Client: Which surface of the target does this nanobody cover?

Consultant: A mostly helical, largely hydrophobic patch with acidic residues at its edges, on the bacterial chemotaxis protein methyltransferase CheR. All structures and outcomes here are computed, not measured.

Client: The target sequence is: MNSTVDTTGGAPNRRILLVDDSVDAALAMGMLLEALGHEVRTEHDGPRALASIDDFRPDVVVLDIGLPGMDGFEVAREMRKRDVTKHALMLAMTGYGSDADRADALAAGFDHHLTKPVSIDALEALLK

The starting nanobody is: EVQLVESGGGLVQAGGSLRLSCVASGIDLRKSLNAWYRQPPGNERDWVATIFRTKTKYADSVKGRFTVSRDNAKNTLYLQMNSLEPEDTATYYCWDFSGDIWGQGTLVTVSS

Co-folded model of the target and the binder:
Amino acid sequence: MNSTVDTTGGAPNRRILLVDDSVDAALAMGMLLEALGHEVRTEHDGPRALASIDDFRPDVVVLDIGLPGMDGFEVAREMRKRDVTKHALMLAMTGYGSDADRADALAAGFDHHLTKPVSIDALEALLK
Amino acid sequence: EVQLVESGGGLVQAGGSLRLSCVASGIDLRKSLNAWYRQPPGNERDWVATIFRTKTKYADSVKGRFTVSRDNAKNTLYLQMNSLEPEDTATYYCWDFSGDIWGQGTLVTVSS
């Protein structure tokens, strides 16, 4: 039945902007998200992520907090100011030694906080 | 504890074939994303192929020549390498997304 390739009656097909400075991690996460049925665009730093949102118009942003240069909290704040992304589902990712306070992430505009390595089941559930 | 053990590397003539294995313990391969990487001598590690559920993806340099697959009964990841070229010479590593863990690597040498 072709309904599984559309959003009718099944899991939503999201446009996901994935922002992670690690090329290998971004590749793996991007393929995982595509296999779950989503359209993914990958950027590796904050400025490129911000430059992409008008063209890509993401429904979801998955963002590694530990970006070089412009930090991930600042990226989230900027996206919340822009009409195209102010209502997007924003997921923060943190790595080892990163102890981003859940409160700090929420204050910056993230909806959820995920610790690396990211649980595939948790991510799938959040994207339903 | 998650452990990945690669095997099947060796010396092969250009145009030949090899099949690499990565036996996983402590993790169910069906529930994770797995990948093959390679590190040519004196160079950085490069991505080769990824498998997640029924989906596969390959680096452009290996498309049509390499196939990643999984045997769930044996909890083993495979990389079938055909039409090997000298530039495929590298140490090949398997990687598990959920555990963020690497195998020890297996050396493939392709002679001209």
């Amino acid at each position: 039945m072709n309904s599984t390739v559309d959003t009718t009656g099944g899991a939503p097909n999201r446009r996901i902007l994935l922002v992670d400075d690690s090329v290998d991690a971004a590749l793996a996460m991007g393929m995982l998200l595509e296999a779950l049925g989503h359209e993914v665009r990958t950027e590796h730093d904050g400025p490129r992520a911000l430059a992409s949102i008008d063209d890509f118009r993401p429904d979801v942003v998955v963002l590694d907090i530990g970006l070089p240069g412009m930090d991930g909290f600042e990226v989230a704040r900027e996206m919340r100011k822009r009409d195209v992304t102010k209502h997007a589902l924003m997921l923060a990712m943190t790595g080892y030694g990163s102890d981003a306070d859940r409160a700090d992430a929420l204050a910056a505009g993230f909806d959820h906080h995920l610790t690396k390595p990211v649980s595939i089941d948790a991510l799938e559930a959040l994207l339903k | 504890e998650v452990q990945l053990v690669e095997s099947g590397g060796g010396l092969v003539q250009a145009g030949g074939s090899l099949r690499l294995s990565c036996v996983a313990s402590g993790i169910d391969l069906r529930k994770s994303l797995n990948a093959w990487y390679r590190q040519p001598p004196g160079n950085e590690r490069d991505w080769v192929a990824t498998i997640f559920r029924t989906k596969t993806k390959y680096a452009d340099s290996v498309k049509g020549r390499f196939t990643v697959s999984r045997d769930n009964a044996k909890n083993t990841l495979y990389l079938q390498m055909n039409s090997l070229e000298p530039e495929d010479t590298a140490t090949y590593y398997c990687w598990d997304f959920s555990g963020d863990i690497w195998g020890q690597g297996t050396l493939v040498t392709v002679s001209s």

Each trial changes the template, the best binder so far. Changed residues are the binder's, and those they touch are the target's. What about K57G with F97I? Lys57 in CDR2 touches Met31, while Phe97 in CDR3 lies against Ala28, Met29, Leu32 and Ile120.

Consultant: Computed binding goes down sharply. The binder shifts, Ile97 meets only Ala25, Gly57 grazes the helix, and binder Arg53 loses its salt bridge to Glu124. The smaller side chains probably leave the patch underfilled.

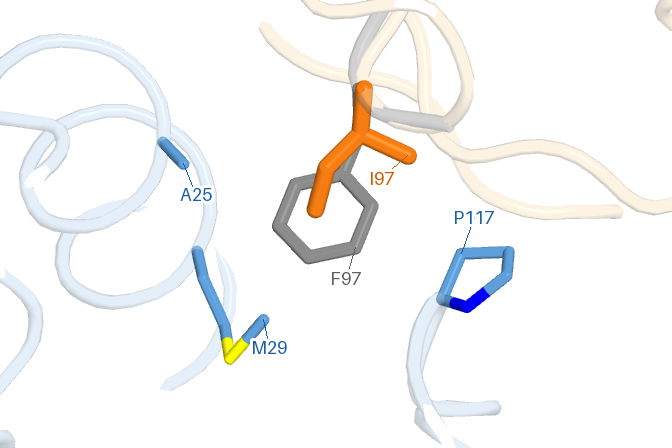
F97I near target Ala25, Met29 and Pro117, with the old binder overlaid on the new pose, the old side chain gray, the new orange and target residues blue. Each close-up shows one of several predicted models, with close polar atoms joined by dashes; the text follows the consensus of the predictions, so the two can differ.

Client: And L33I with F97A? Leu33 in CDR1 shares Ala28 and Leu32 with the Phe97 ring.

Consultant: The pair is predicted to be strongly deleterious. No reliable pose emerges. Losing the ring is a plausible cause, though the differently branched isoleucine may contribute.

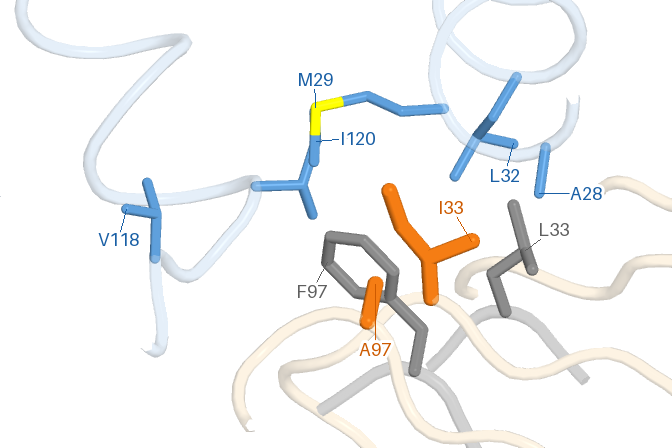
F97A and L33I beside target Ala28, Met29, Leu32 and Ile120.

Client: What of S32W with T50M? Ser32 in CDR1 brushes Ile120, and Thr50 in CDR2 rests on Met31.

Consultant: They are predicted to destabilize the complex greatly. Yet Trp32 reaches Val118, Ser119 and Ile120, and Met50 covers Leu27, Ala28 and Met31. These contacts don't explain the loss.

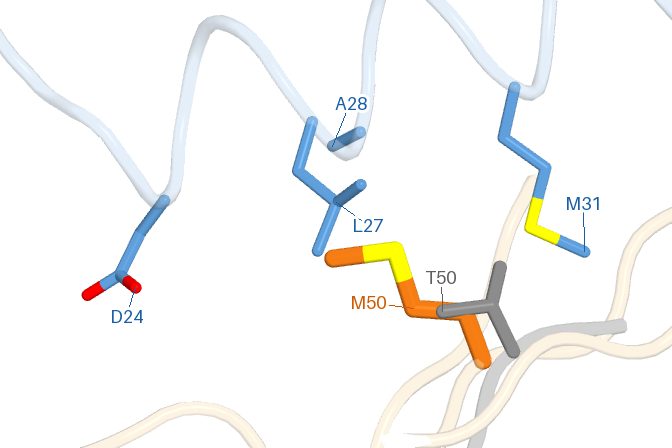
T50M with target Leu27, Ala28 and Met31.

Client: How do F52L and R53G fare in CDR2? Phe52 contacts Leu32, Ala35, Leu36 and Ile120, and Arg53 pairs with Glu124.

Consultant: Computed binding falls steeply, and the binder's placement becomes uncertain. Removing an aromatic surface and a complementary charge together probably costs this loop its hold.

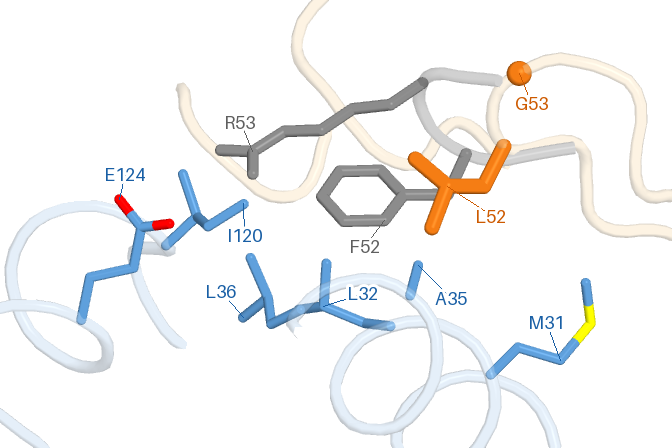
F52L and R53G near target Leu32, Leu36, Ile120 and Glu124.

Client: And F52A with S98L? That alters the same ring, plus Ser98 in CDR3, which skims Pro117 and Ile120.

Consultant: This is predicted to be highly deleterious, with no dependable pose. Binder Arg53 remains this time, which suggests the ring matters, although Leu98 could also be responsible.

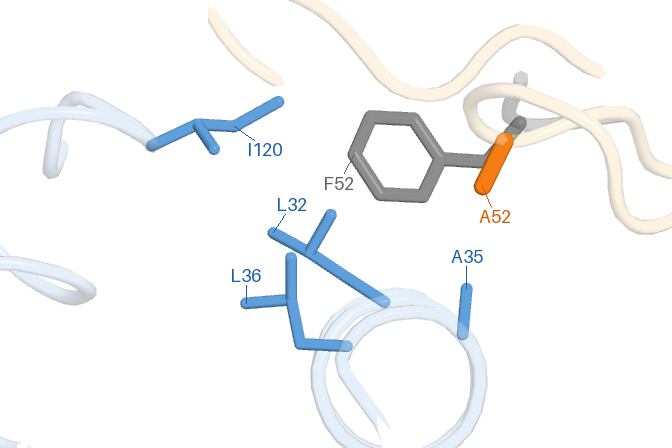
F52A facing target Leu32, Ala35, Leu36 and Ile120.

Client: What about T50L with K55W? In CDR2, Thr50 touches Met31 and Lys55 touches Ala35.

Consultant: They are predicted to stabilize the complex, and both enter the template. In a shifted pose, Leu50 meets Ala28 and Met31, while Trp55 spans Met31, Leu32 and Ala35. Binder Arg53 gains a salt bridge to Asp121, though Phe52 leaves Ala35 and Phe97 leaves Leu32. A broad indole plausibly suits this nonpolar helix face, but neither change is tested alone.

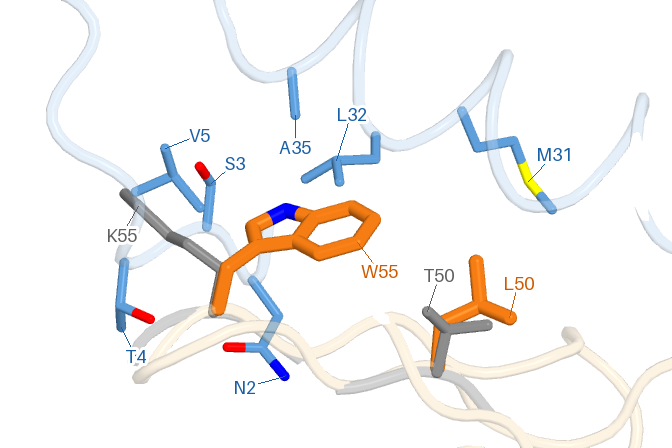
K55W and T50L near target Met31, Leu32 and Ala35, with the old binder overlaid on the new pose.

Client: Then W55M with Y58G? Trp55 covers that helix face, while Tyr58 in CDR2 has no lasting target contact.

Consultant: Computed binding drops a long way. Met55 keeps only Ala35, the pose moves, and binder Ser98 loses its backbone hydrogen bond to Val118. Reduced coverage may be the reason, or glycine may loosen CDR2.

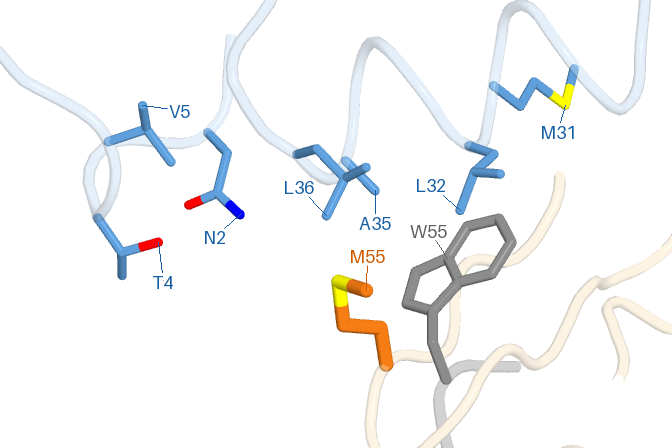
W55M beside target Met31, Leu32 and Ala35.

Client: And T54L with S98G? Thr54 in CDR2 hydrogen-bonds to target Thr4. Ser98 lies against Pro117 and Val118, hydrogen-bonding to the latter's backbone.

Consultant: The pair is predicted to be about neutral, so the template stays. Leu54 makes no stable contact, but Gly98 keeps the backbone-to-backbone bond, which needs no side chain. Both original side chains seem dispensable.

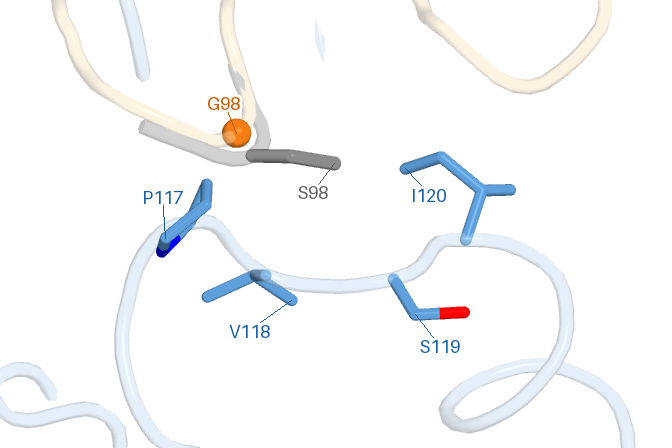
S98G along target Pro117 through Ile120.

Client: How about L33F with F52N? Leu33 now touches Ala28, Met29 and Leu32, and Phe52 touches Leu32 and Ile120.

Consultant: They are predicted to destabilize the complex severely, and no clear pose results. Polar asparagine probably suits those hydrocarbon partners poorly, and Phe33 may crowd the helix.

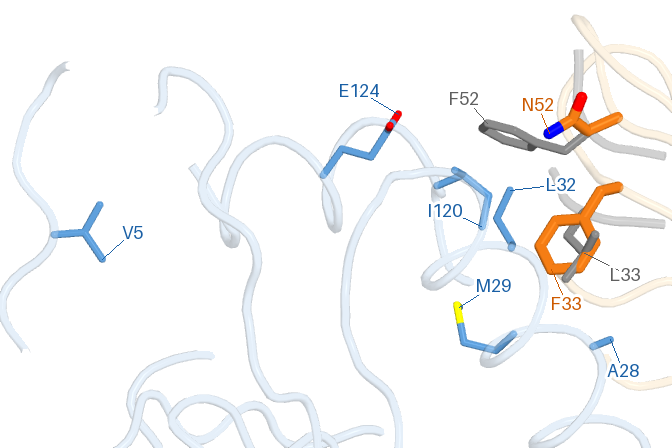
L33F and F52N near target Ala28, Met29, Leu32 and Ile120.

Client: What of L33R with S98R? Leu33 sits on that helix, and Ser98 on the target's Pro117 and Val118.

Consultant: Computed binding goes far down. The binder cannot be placed reliably, perhaps because burying charges against nonpolar surfaces is costly.

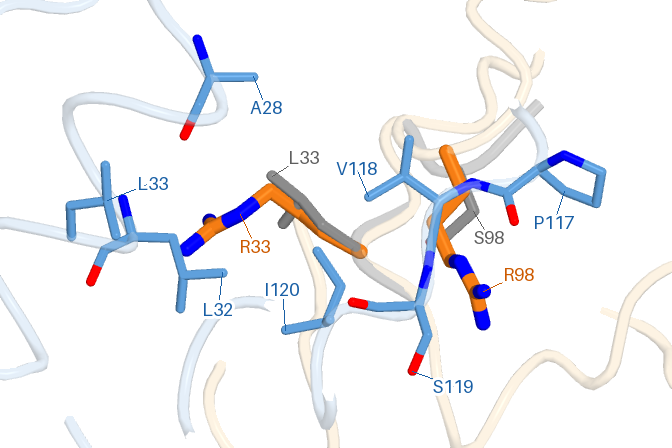
L33R and S98R overlaid on the earlier pose, near target Ala28, Leu32, Pro117 and Val118.

Client: And D28I with R30E? Neither CDR1 residue touches the target consistently.

Consultant: This is predicted to be beneficial, and both changes are carried forward. The new residues also lack steady partners, so contacts offer no explanation. An effect on loop shape is possible.

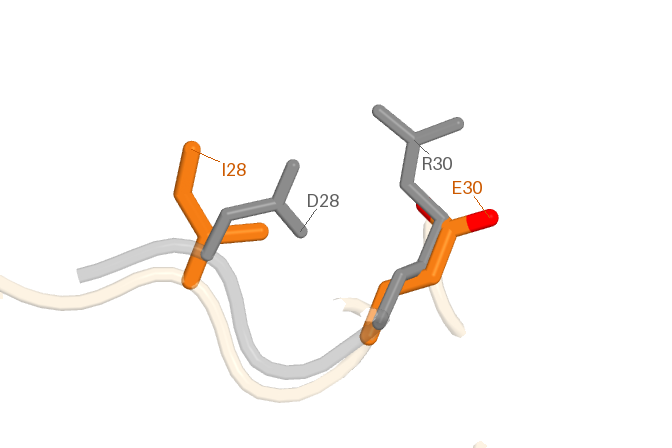
D28I and R30E, with no target residue close enough to draw.

Client: What about T56I with F97W? Thr56 in CDR2 has no regular partner, while Phe97 now meets Met29, Val118 and Ile120.

Consultant: Computed binding is essentially unchanged, and the template is kept. Trp97 retains those partners and adds Met93 and Leu123, while Ile56 gains none. Binder Ile27 reaches Pro117, but binder Trp47 leaves Leu27. The site apparently accepts a larger aromatic.

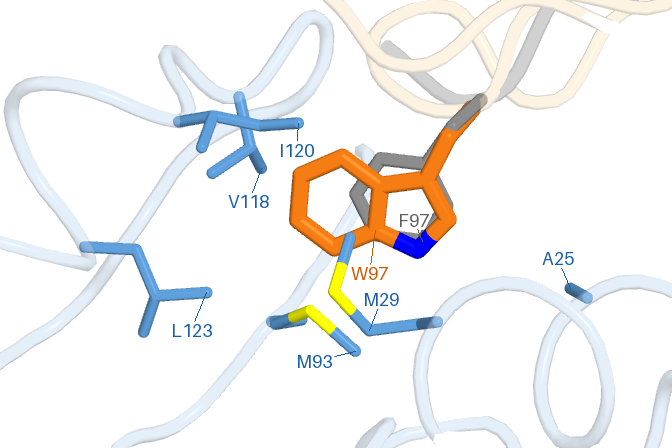
F97W among target Met29, Met93, Val118, Ile120 and Leu123.

Client: And W55I with F97Y? Trp55 covers Met31, Leu32 and Ala35, and Phe97 sits as before.

Consultant: They are predicted to be deleterious. Ile55 touches only Leu36, Tyr97 meets Ala25 and Met29, and binder Ser98 loses its backbone bond to Val118. The hydroxyl may fit the hydrophobic site poorly, and isoleucine probably cannot replace the indole.

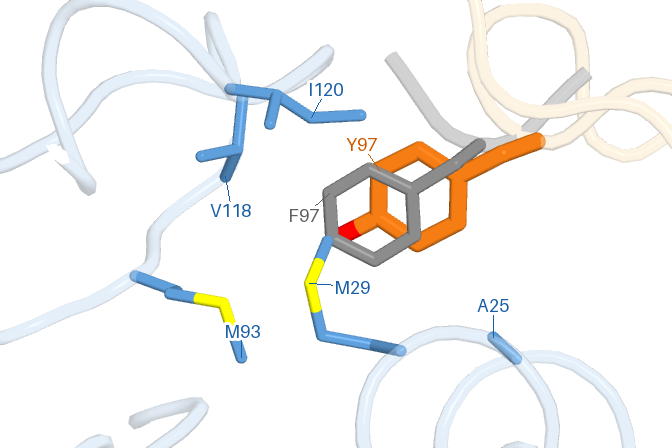
F97Y near target Ala25, Met29, Val118 and Ile120.

Client: How do L50T and G99K fare? Leu50 contacts Ala28 and Met31, and Gly99 in CDR3 grazes Pro117.

Consultant: Computed binding goes up, and the template takes both. The restored Thr50 touches Met31, while Lys99 has no settled partner. The pose shifts: binder Phe52 gains Ala35 and Leu36, and Trp55 gains Glu34, though Leu33 leaves Ala28 and Met29. Better seating of CDR2 may explain the gain, but the two changes cannot be separated.

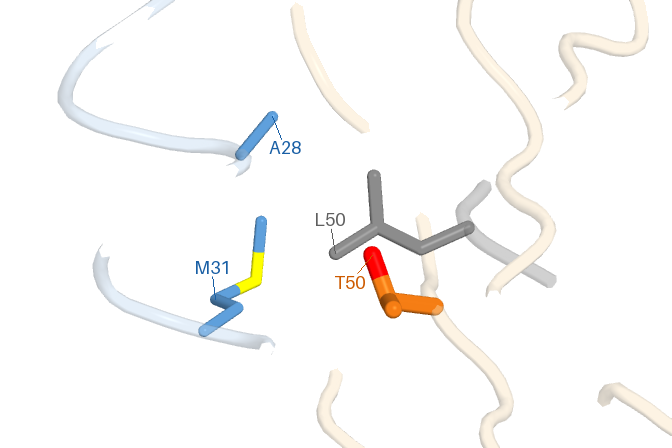
L50T beside target Ala28 and Met31.

Client: What of K31D with F97I? Lys31 in CDR1 brushes Ile120, and Phe97 is back against Ala28, Met29, Leu32 and Ile120.

Consultant: The pair is predicted to be strongly deleterious. Asp31 still just brushes Ile120, while Ile97 keeps only Ala28. Lost ring packing is the likelier cause, though the charge reversal may matter.

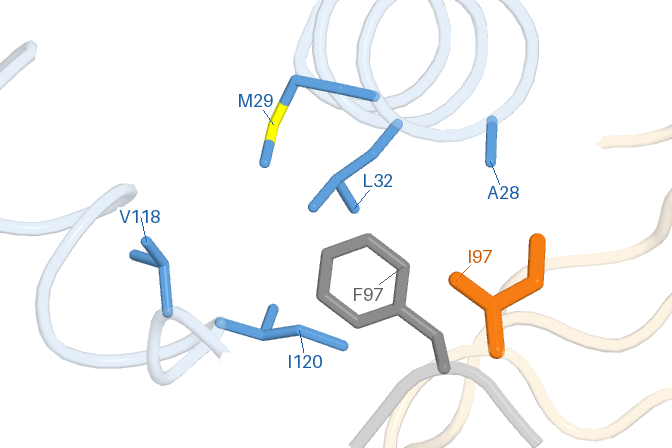
F97I with target Ala28, Met29, Leu32 and Ile120.

Client: And S32G with K57Q? Ser32 skims Ile120, while Lys57 lies on Met31 and forms a salt bridge with Glu34.

Consultant: They are predicted to destabilize the complex. Gly32 still skims Ile120, but Gln57 hardly reaches Met31 and lacks the salt bridge, and binder Trp55 loses Glu34. The missing charge probably contributes.

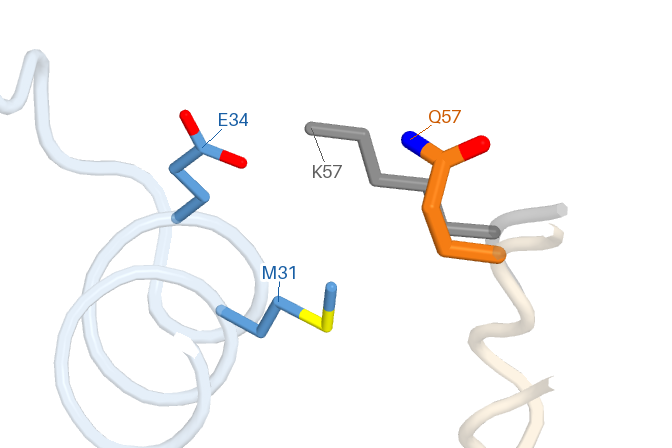
K57Q near target Met31 and Glu34.

Client: Which design comes out best?

Consultant: The one carrying D28I, R30E, K55W and G99K. Its interface is confidently modelled, and its predicted binding is far better than at the start: EVQLVESGGGLVQAGGSLRLSCVASGIILEKSLNAWYRQPPGNERDWVATIFRTWTKYADSVKGRFTVSRDNAKNTLYLQMNSLEPEDTATYYCWDFSKDIWGQGTLVTVSS

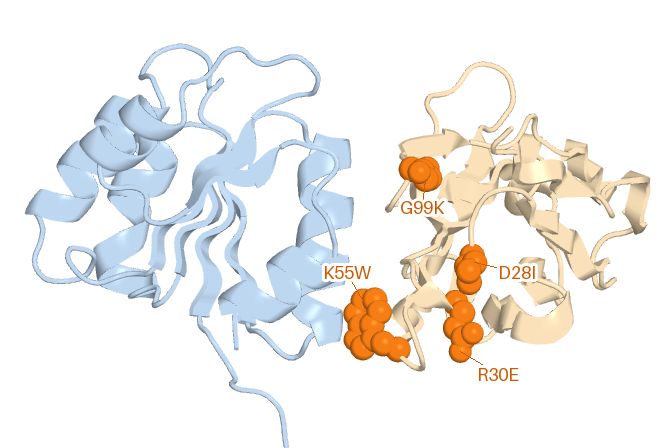
The final complex, with the target pale blue, the binder pale orange and side chains that differ from the start as orange spheres.

Client: So what does this target want from a binder?

Consultant: The predictions favor aromatic coverage of its hydrophobic helices, although paired changes make each position's role an inference. Binder Phe52 and Phe97 share target Leu32 and Ile120, with tryptophan tolerated at 97, and binder Trp55 covers Met31, Glu34 and Ala35. The binder's Leu33, Trp47, Thr50 and Trp95 complete the packing. At the rim, the predictions favor positive side chains, with binder Arg53 facing Glu124 and Lys57 facing Glu34. They argue against removing the rings at 52, 55 or 97, putting polar or charged groups into the hydrophobic center, and assuming that more contact always helps.